# Designing a nanobody against ComK

The target is competence protein ComK from Salibacterium salarium: MERGLLEDVQDKYVVVTETKALVPVFDIEIRTMIYETNRRIIFSRQTPLEIMKAACLDGGASMNGRIDYVRDIIGIYQRRPIPVNETEGIYAFPLLSQKDPANCWIFYSHVRKGLTDKNTGEGIVLFFDGQQLPVTVSSHRLKQQIFKTSHCKSVCESRVNRRLQYKNT

The starting nanobody, numbered sequentially rather than by an antibody scheme: QVQLVESGGGLVQPGGRLRLSCAASGFTGIINLMQWYRQSPGTERELVAAILVLDDRTDYGDSVKGRFTISRDNAKTTVYLEMNSLKPEDTATYYCSAFASGYFYWGRGTQVTVSS

The predicted pose of the binder on its target:
């Protein structure tokens, strides 16, 4: 199935490894604009948070459980990155509080780095495929979230490795 | 105040050309996506073309691929729709749309009529 910028609005969107970002839309019908690899833009009637909650369940645990793990085990207390599906390498971070309707979710594996818009000081996400996504938070906030998620991913992967080593001994 | 102002519509013969313009003003944030829609009386609004402003990446509806081209100026405040090989089926009101800061904004539209 070919996909592009002019895709139909979907009732439900399933997060995949190609998912790069969930951007809120304040419209009566459309609630999320989704960025995927290969220059794909998809619209969904679900909010970004609804999509995230479903993705976490598909990955084997509730979003709230993953939030607790990040807080209590990893030690990140605000705007927490979410290990959505560790097996598939899917980690996402918010730019604002997850309850904020303006919040975006950015999928870490696709992020090359955060850039600064010279005119506004706001952040721009540069993805590895060269696509740029402007965001409505400062570049400082964006870069903080990228660093937090890098740490979250490292801790999650380190704990899996220790468990496998203990099993084999 | 946020405004999108379309221009360039008019009456043209089949096979003809038109260039539509959409001037954006009053935006405080970066415009992410700009689009052209069209609507004929008694039909639903149809997405014609789209451009991701920072990337200059474009896409088109199947009915206009190869005939229409969306582009923007260097200041990223004006978007164009070059319409070639026009057909009677292209007769519609054409609307500009911009997505910025979570909202879609709409212009008032410009009429394109393709008739002998």
């Amino acid at each position: 199935m070919e996909r592009g910028l002019l895709e139909d609005v979907q009732d439900k969107y399933v997060v995949v490894t190609e998912t790069k970002a969930l951007v809120p839309v304040f419209d009566i019908e459309i609630r999320t604009m989704i960025y995927e690899t290969n220059r794909r833009i998809i619209f969904s009637r679900q909010t970004p948070l609804e999509i995230m909650k479903a993705a976490c369940l598909d990955g084997g645990a509730s979003m709230n459980g993953r939030i607790d793990y990040v807080r209590d085990i990893i030690g990140i207390y605000q705007r927490r990155p979410i290990p959505v599906n560790e097996t598939e390498g899917i980690y996402a971070f918010p730019l604002l509080s997850q309850k904020d309707p303006a919040n975006c979710w950015i999928f870490y594996s696709h992020v090359r780095k955060g850039l600064t818009d010279k005119n506004t000081g706001e952040g721009i996400v540069l993805f590895f495929d060269g696509q740029q996504l402007p965001v409505t938070v400062s570049s400082h906030r964006l870069k903080q979230q990228i660093f937090k998620t890098s740490h979250c991913k490292s801790v999650c992967e380190s704990r899996v490795n220790r468990r496998l080593q203990y099993k084999n001994t | 105040q946020v405004q999108l102002v379309e221009s360039g519509g008019g009456l043209v013969q089949p096979g003809g050309r038109l260039r539509l313009s959409c001037a954006a003003s009053g935006f405080t944030g970066i415009i992410n996506l700009m689009q052209w829609y069209r609507q004929s009386p008694g039909t639903e609004r149809e997405l014609v073309a789209a451009i991701l402003v920072l990337d200059d990446r474009t896409d088109y509806g199947d009915s206009v691929k190869g005939r229409f081209t969306i582009s923007r100026d260097n200041a990223k405040t004006t978007v164009y729709l070059e319409m070639n090989s026009l057909k009677p089926e292209d007769t519609a009101t054409y609307y500009c749309s911009a997505f910025a800061s979570g909202y879609f904004y709409w212009g008032r539209g410009t009429q394109v009529t393709v008739s002998s």

All structures and binding outcomes here come from computation, not measurement.

## CDR2 and its partners in CDR3

Asp59, in the binder's CDR2, lies against the target's Gly4 and Leu5 and hydrogen-bonds to the Leu5 backbone. Which binds more tightly, the Asp59→Asn variant or the starting design, our baseline?

Prediction: The baseline. The variant cannot be placed reliably on the target. Asparagine keeps the shape but drops the charge, which may weaken that hydrogen bond.

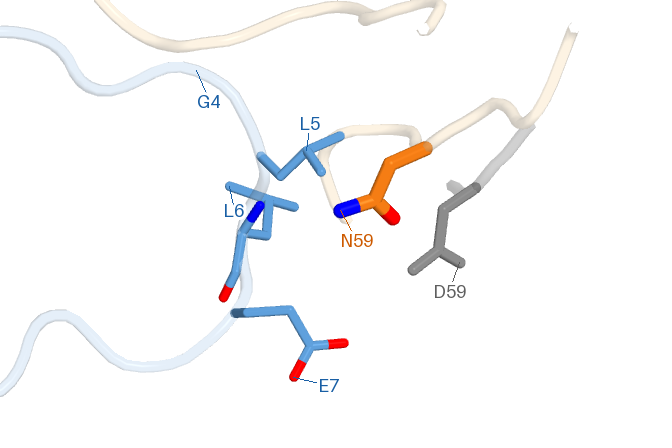
Asp59→Asn near target Gly4 and Leu5, with the old side chain gray, the new one orange and target residues blue. In every panel, a dashed line is a polar contact in that particular model; the text counts only contacts that most of the models share.

The binder's Asp55 touches target Gln131 and hydrogen-bonds to the Gln132 backbone, while Phe104, in CDR3, rests against target Val25 and Phe43. Is binding increased, decreased or unchanged by Asp55→Trp with Phe104→Thr?

Prediction: Decreased, with no dependable model of the complex. Losing either the polar anchor or the large hydrophobic ring could be responsible.

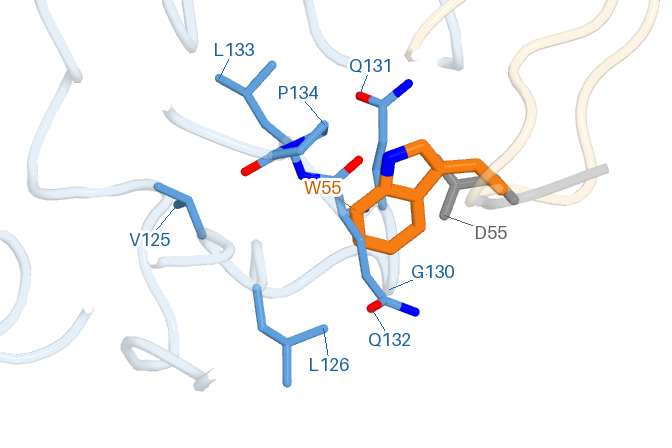
Asp55→Trp, laid onto the earlier design's pose, near target Gln131 and Gln132.

The binder's Arg57 lies against target Arg39. Is binding worse or better with Arg57→Tyr plus Phe104→Leu, which replaces the ring touching Val25 and Phe43?

Prediction: Better, and this variant becomes the baseline. Tyr57 contacts both Arg39 and Leu5, while Leu104 retains only Val25. Exchanging a positive charge beside Arg39 for an aromatic ring plausibly helps, although the two mutations are not separated here.

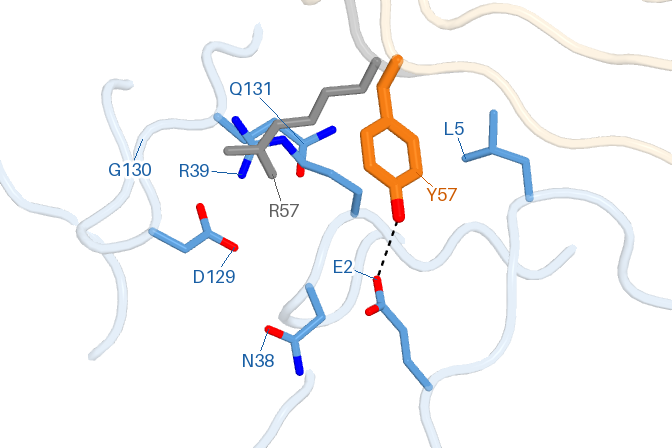
Arg57→Tyr near target Leu5 and Arg39.

With Tyr57 against the target's Leu5 and Arg39, and Leu104 against its Val25, what do Tyr57→Arg and Leu104→Pro do to complex formation?

Prediction: It is strongly disfavoured, and the binder's placement becomes uncertain. Arginine brings like charges together again, and proline may distort CDR3.

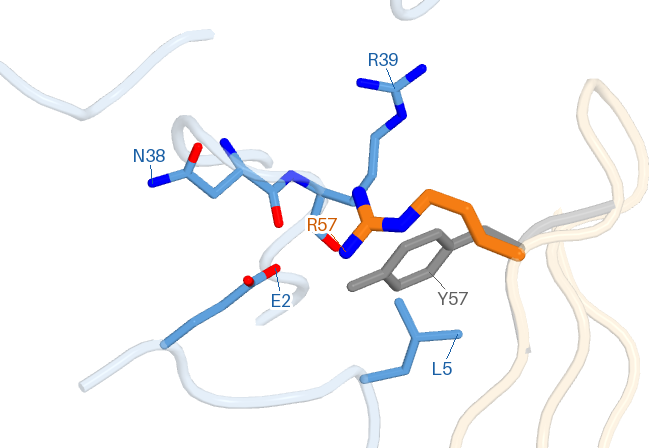
Tyr57→Arg, laid onto the earlier design's pose, near target Leu5 and Arg39.

## The loops around the target's Phe26 and Tyr35

In CDR3, Ser101 grazes target Phe26 and Tyr103 rests against it. Compare the baseline with a variant carrying Ser101→Gly and Tyr103→Asn: which binds more tightly?

Prediction: The baseline. No convincing arrangement emerges for the variant. Glycine may loosen the loop, and asparagine offers Phe26 less surface than a ring does.

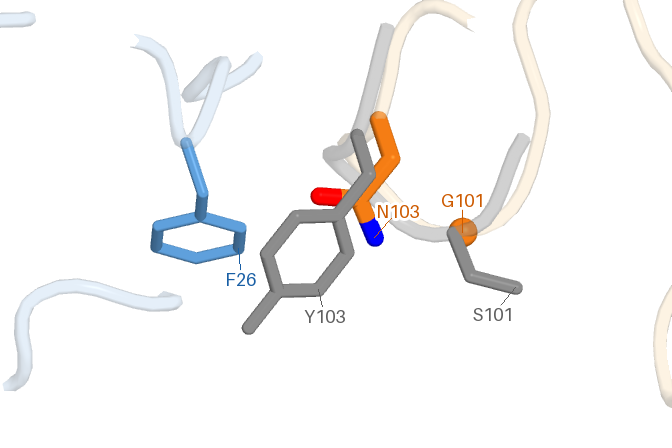
Ser101→Gly and Tyr103→Asn beside target Phe26.

The binder's Leu52, in CDR2, touches target Leu5 and Arg39, and its Gly102 makes a backbone-to-backbone hydrogen bond with Phe26. How would you classify binding after Leu52→Trp and Gly102→Leu: increased, decreased or unchanged?

Prediction: Greatly increased, and both mutations enter the baseline. Trp52 settles against the target's Met33, Tyr35 and Ile41. Leu102 keeps the backbone bond and adds side-chain contact with the target's Pro24, Phe26 and Ala102. The binder shifts, bringing Leu54 onto target Ile124, while Leu47 leaves target Leu6, and Ala50 and Tyr57 leave Leu5. Both larger side chains probably bury more hydrophobic surface, though their shares of the gain are unknown.

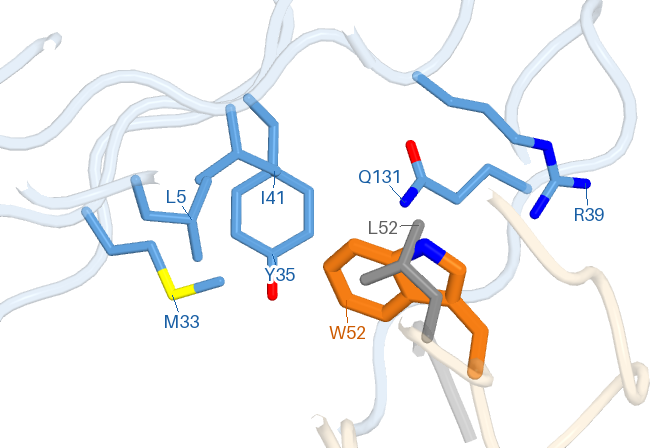
Leu52→Trp near target Met33, Tyr35 and Ile41.

Asn32, in CDR1, hydrogen-bonds to target Tyr35 and touches Pro134, while the binder's Tyr57 now contacts only Arg39. Is binding worse or better with Asn32→Met and Tyr57→Gln?

Prediction: Worse. Met32 reaches the target's Leu133 and Pro134 but gives up the hydrogen bond. Gln57 still meets Arg39, without an aromatic face to offer it. Either loss could matter.

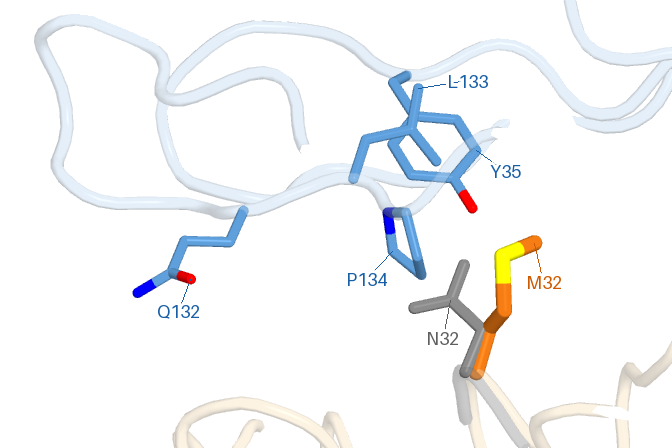
Asn32→Met near target Tyr35, Leu133 and Pro134.

Take the binder's Tyr57, beside Arg39, and Leu102, against the target's Pro24, Phe26 and Ala102. How does complex formation respond to Tyr57→Trp with Leu102→Phe?

Prediction: It is essentially unaffected, so the baseline stays. Trp57 keeps Arg39, and Phe102 preserves leucine's contacts and backbone bond while reaching target Val23 and Thr136. Both sites seem to accept larger rings, but the added contact brings no net gain.

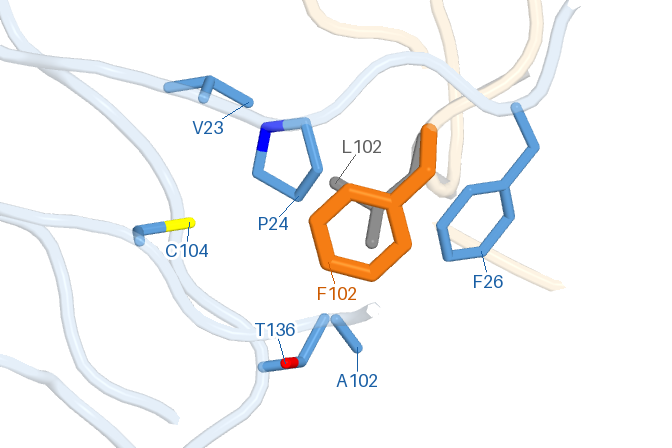
Leu102→Phe among target Val23, Pro24, Phe26, Ala102 and Thr136.

The binder's Tyr57 and Tyr103 lie against target Arg39 and Phe26, respectively. Which binds more tightly, the baseline or the variant with Tyr57→Phe and Tyr103→His?

Prediction: Neither; they look equivalent, and the baseline is kept. Each new ring retains its partner, suggesting that neither tyrosine hydroxyl is essential.

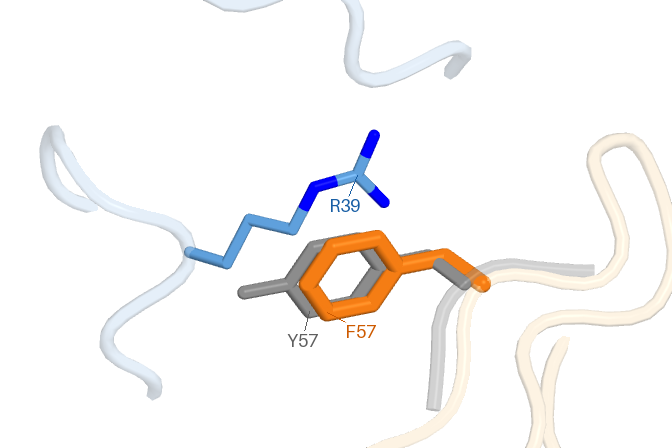
Tyr57→Phe beside target Arg39.

The binder's Leu102 and Tyr103 both meet target Phe26, and Leu102 also covers the target's Pro24 and Ala102. Do Leu102→Gly and Tyr103→Arg increase binding, decrease it or leave it unchanged?

Prediction: They decrease it. Arg103 still touches Phe26, but Gly102 keeps only the backbone bond. Nearby, the binder's Phe99 leaves Val23 and Leu104 leaves Val25, although framework Tyr37 gains a hydrogen bond to the Leu5 backbone. Reduced hydrophobic contact along CDR3 is a likely cause, with arginine's part unresolved.

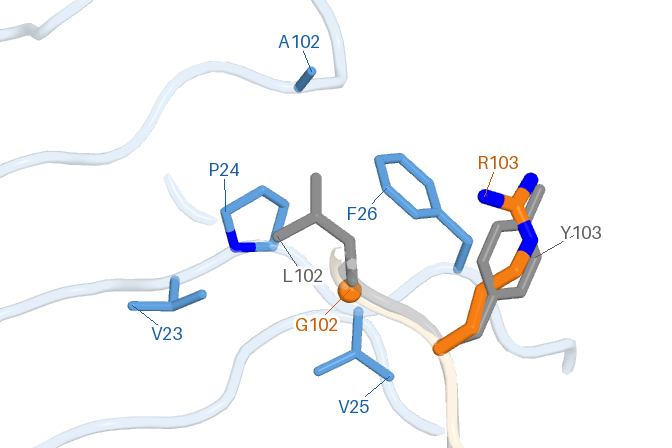
Leu102→Gly and Tyr103→Arg near target Pro24, Phe26 and Ala102.

## The rim of the interface and the target's Val25 patch

In the current baseline, neither the binder's Gln35, in CDR1, nor its Asp59 has a lasting contact with the target. Is binding worse or better with Gln35→Ile and Asp59→Phe?

Prediction: Worse. Ile35 only brushes target Phe43, and Phe59 only brushes Ile41. The binder's Leu33 gains Ile41 and Trp52 gains Arg39, but Asn32 loses the target's Tyr35 and Pro134, and Leu54 loses Ile124. The new hydrophobic groups appear to unsettle established contacts while burying little themselves.

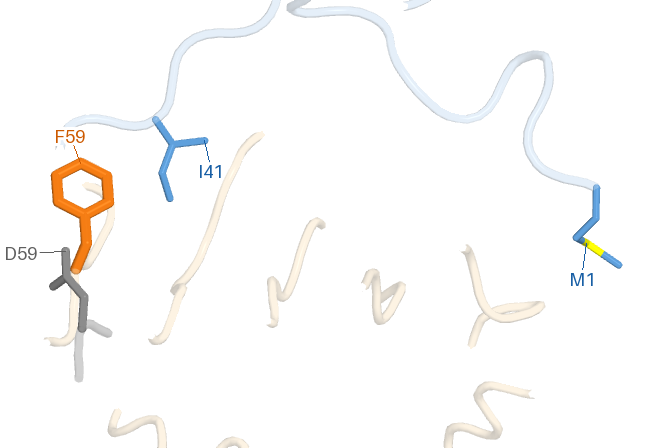
Asp59→Phe near target Met1 and Ile41.

The binder's Asp59 has no regular partner, whereas its Leu104 touches target Val25. What happens to complex formation with Asp59→Gly and Leu104→Gly?

Prediction: It is strongly disfavoured. Neither glycine holds a contact. The binder's Phe99 moves from Val23 and Val25 to Phe43, and Leu54 loses Ile124. Removing the side chain at 104 may undermine CDR3's fit, though extra flexibility at 59 could contribute.

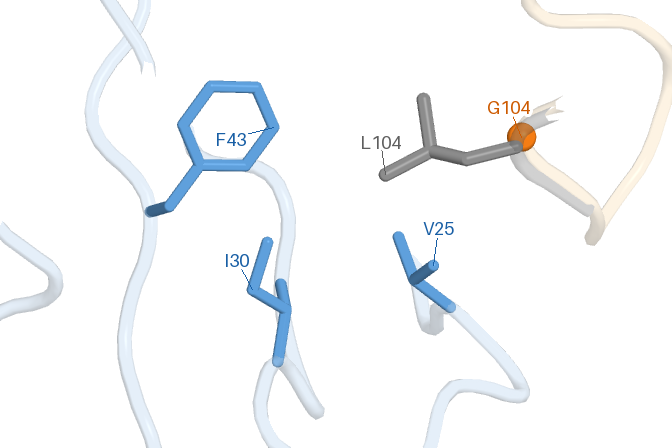
Leu104→Gly near target Val25 and Phe43.

Leu54, in CDR2, sits against the target's Ile124, Gln132 and Pro134, and Tyr103 sits against its Phe26. Between the baseline and a variant with Leu54→Phe and Tyr103→Pro, which binds more tightly?

Prediction: The baseline, by a wide margin. The variant has no trustworthy bound model. Phenylalanine might crowd its site, or proline might bend the loop away from Phe26.

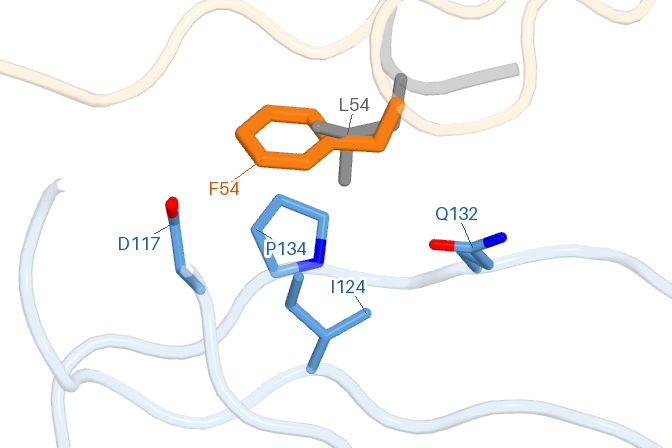
Leu54→Phe near target Ile124, Gln132 and Pro134.

The binder's Leu104 contacts just Val25 on the target. Is binding increased, decreased or unchanged by Leu104→Phe alone?

Prediction: Increased, making this variant the baseline. The restored ring spans the target's Gly4, Val25 and Phe43, probably filling the hydrophobic patch more completely. This also hints that Tyr57 drove the earlier gain when it arrived with Leu104, though the binder has shifted since then.

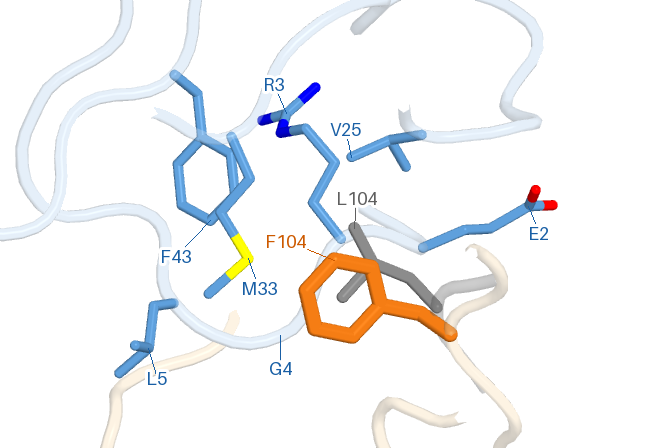
Leu104→Phe near target Gly4, Val25 and Phe43.

Ile30, in CDR1, touches target Asp117 and Pro134, while Phe104 covers Gly4, Val25 and Phe43. Is binding worse or better with Ile30→Met and Phe104→Asp?

Prediction: Far worse, with no reliable placement on the target. Burying a carboxylate against valine and phenylalanine should be costly, although an effect of Met30 cannot be excluded.

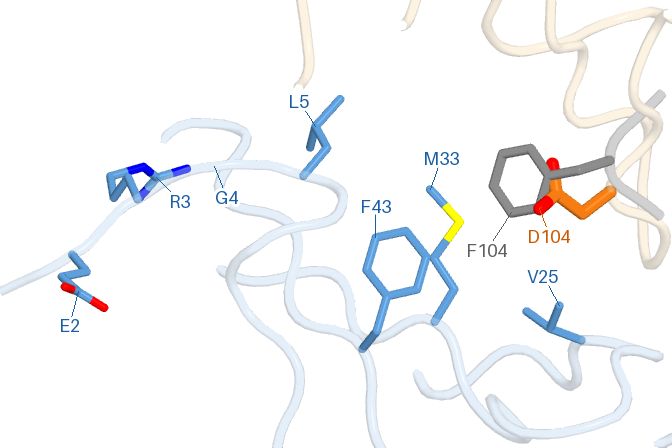
Phe104→Asp near target Gly4, Val25 and Phe43.

Consider the binder's Ile30, against target Asp117 and Pro134, and Tyr57, against Arg39. How do Ile30→Pro and Tyr57→Ala affect complex formation?

Prediction: It is disfavoured. Pro30 makes no persistent contact, and Ala57 still meets Arg39 with only a methyl group. Both sites lose surface, so either could account for the decline.

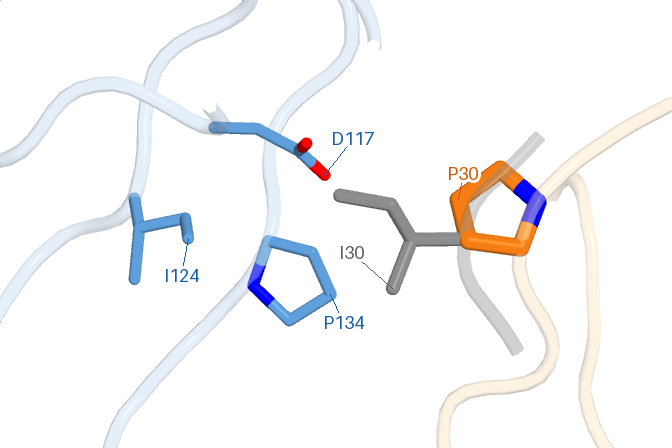
Ile30→Pro near target Asp117, Ile124 and Pro134.

The binder's Phe104 lies against target Gly4, Val25 and Phe43. Which binds more tightly, the Phe104→Tyr variant or the baseline?

Prediction: The baseline. Tyr104 keeps Phe43 but loses Gly4 and Val25. The added hydroxyl seems to suit this nonpolar patch poorly and may displace the ring.

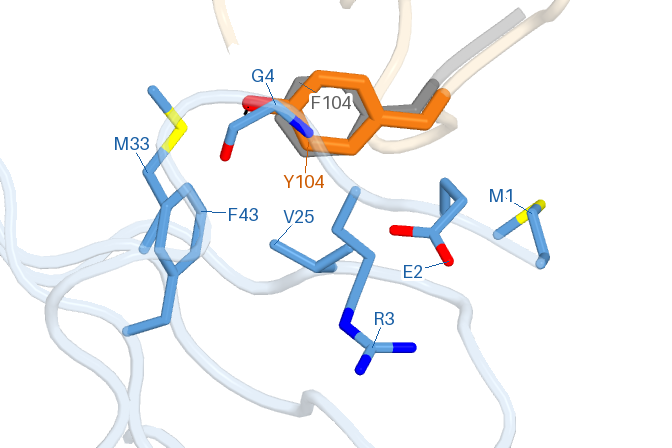
Phe104→Tyr near target Gly4, Val25 and Phe43.

## What the target wants

The best design carries Leu52→Trp, Arg57→Tyr and Gly102→Leu, with position 104 back at its original phenylalanine. It is predicted to bind far better than the start, through a confidently modelled interface.

Its sequence: QVQLVESGGGLVQPGGRLRLSCAASGFTGIINLMQWYRQSPGTERELVAAIWVLDDYTDYGDSVKGRFTISRDNAKTTVYLEMNSLKPEDTATYYCSAFASLYFYWGRGTQVTVSS

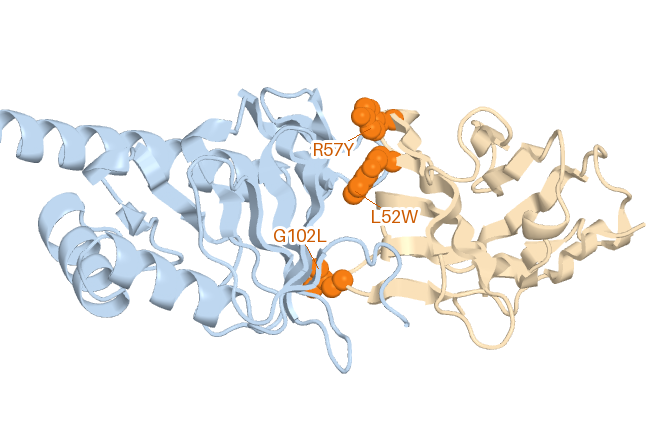
The whole final complex, with the target pale blue, the binder pale orange and side chains that differ from the start as orange spheres.

The predictions favor large hydrophobic side chains at the centre of the interface. The binder's Trp52 covers the target's Met33, Tyr35 and Ile41, and Phe99 covers Val23, Val25 and Met33. Position 102 suits leucine or phenylalanine, with its backbone bonded to target Phe26. Position 104 has the clearest preference: phenylalanine surpasses both leucine and tyrosine in direct comparisons.

Aromatic rings are favored at binder position 57, beside target Arg39, and at 103, beside Phe26, with some freedom in the choice of ring. Around target Pro134, the predictions support keeping the binder's Ile30, Leu54 and Asn32, the last hydrogen-bonded to Tyr35, though none was changed alone. In the best design, Asp55 also forms a salt bridge with Arg39, and framework Tyr37, Leu47 and Trp106 meet the target's N-terminal loop.

The predictions argue against polar, charged or tiny side chains at 104. More tentatively, since these mutations came in pairs, they discourage proline in the contacting loops, glycine at 102, a positive charge facing Arg39, and added hydrophobic groups at binder positions 35 and 59.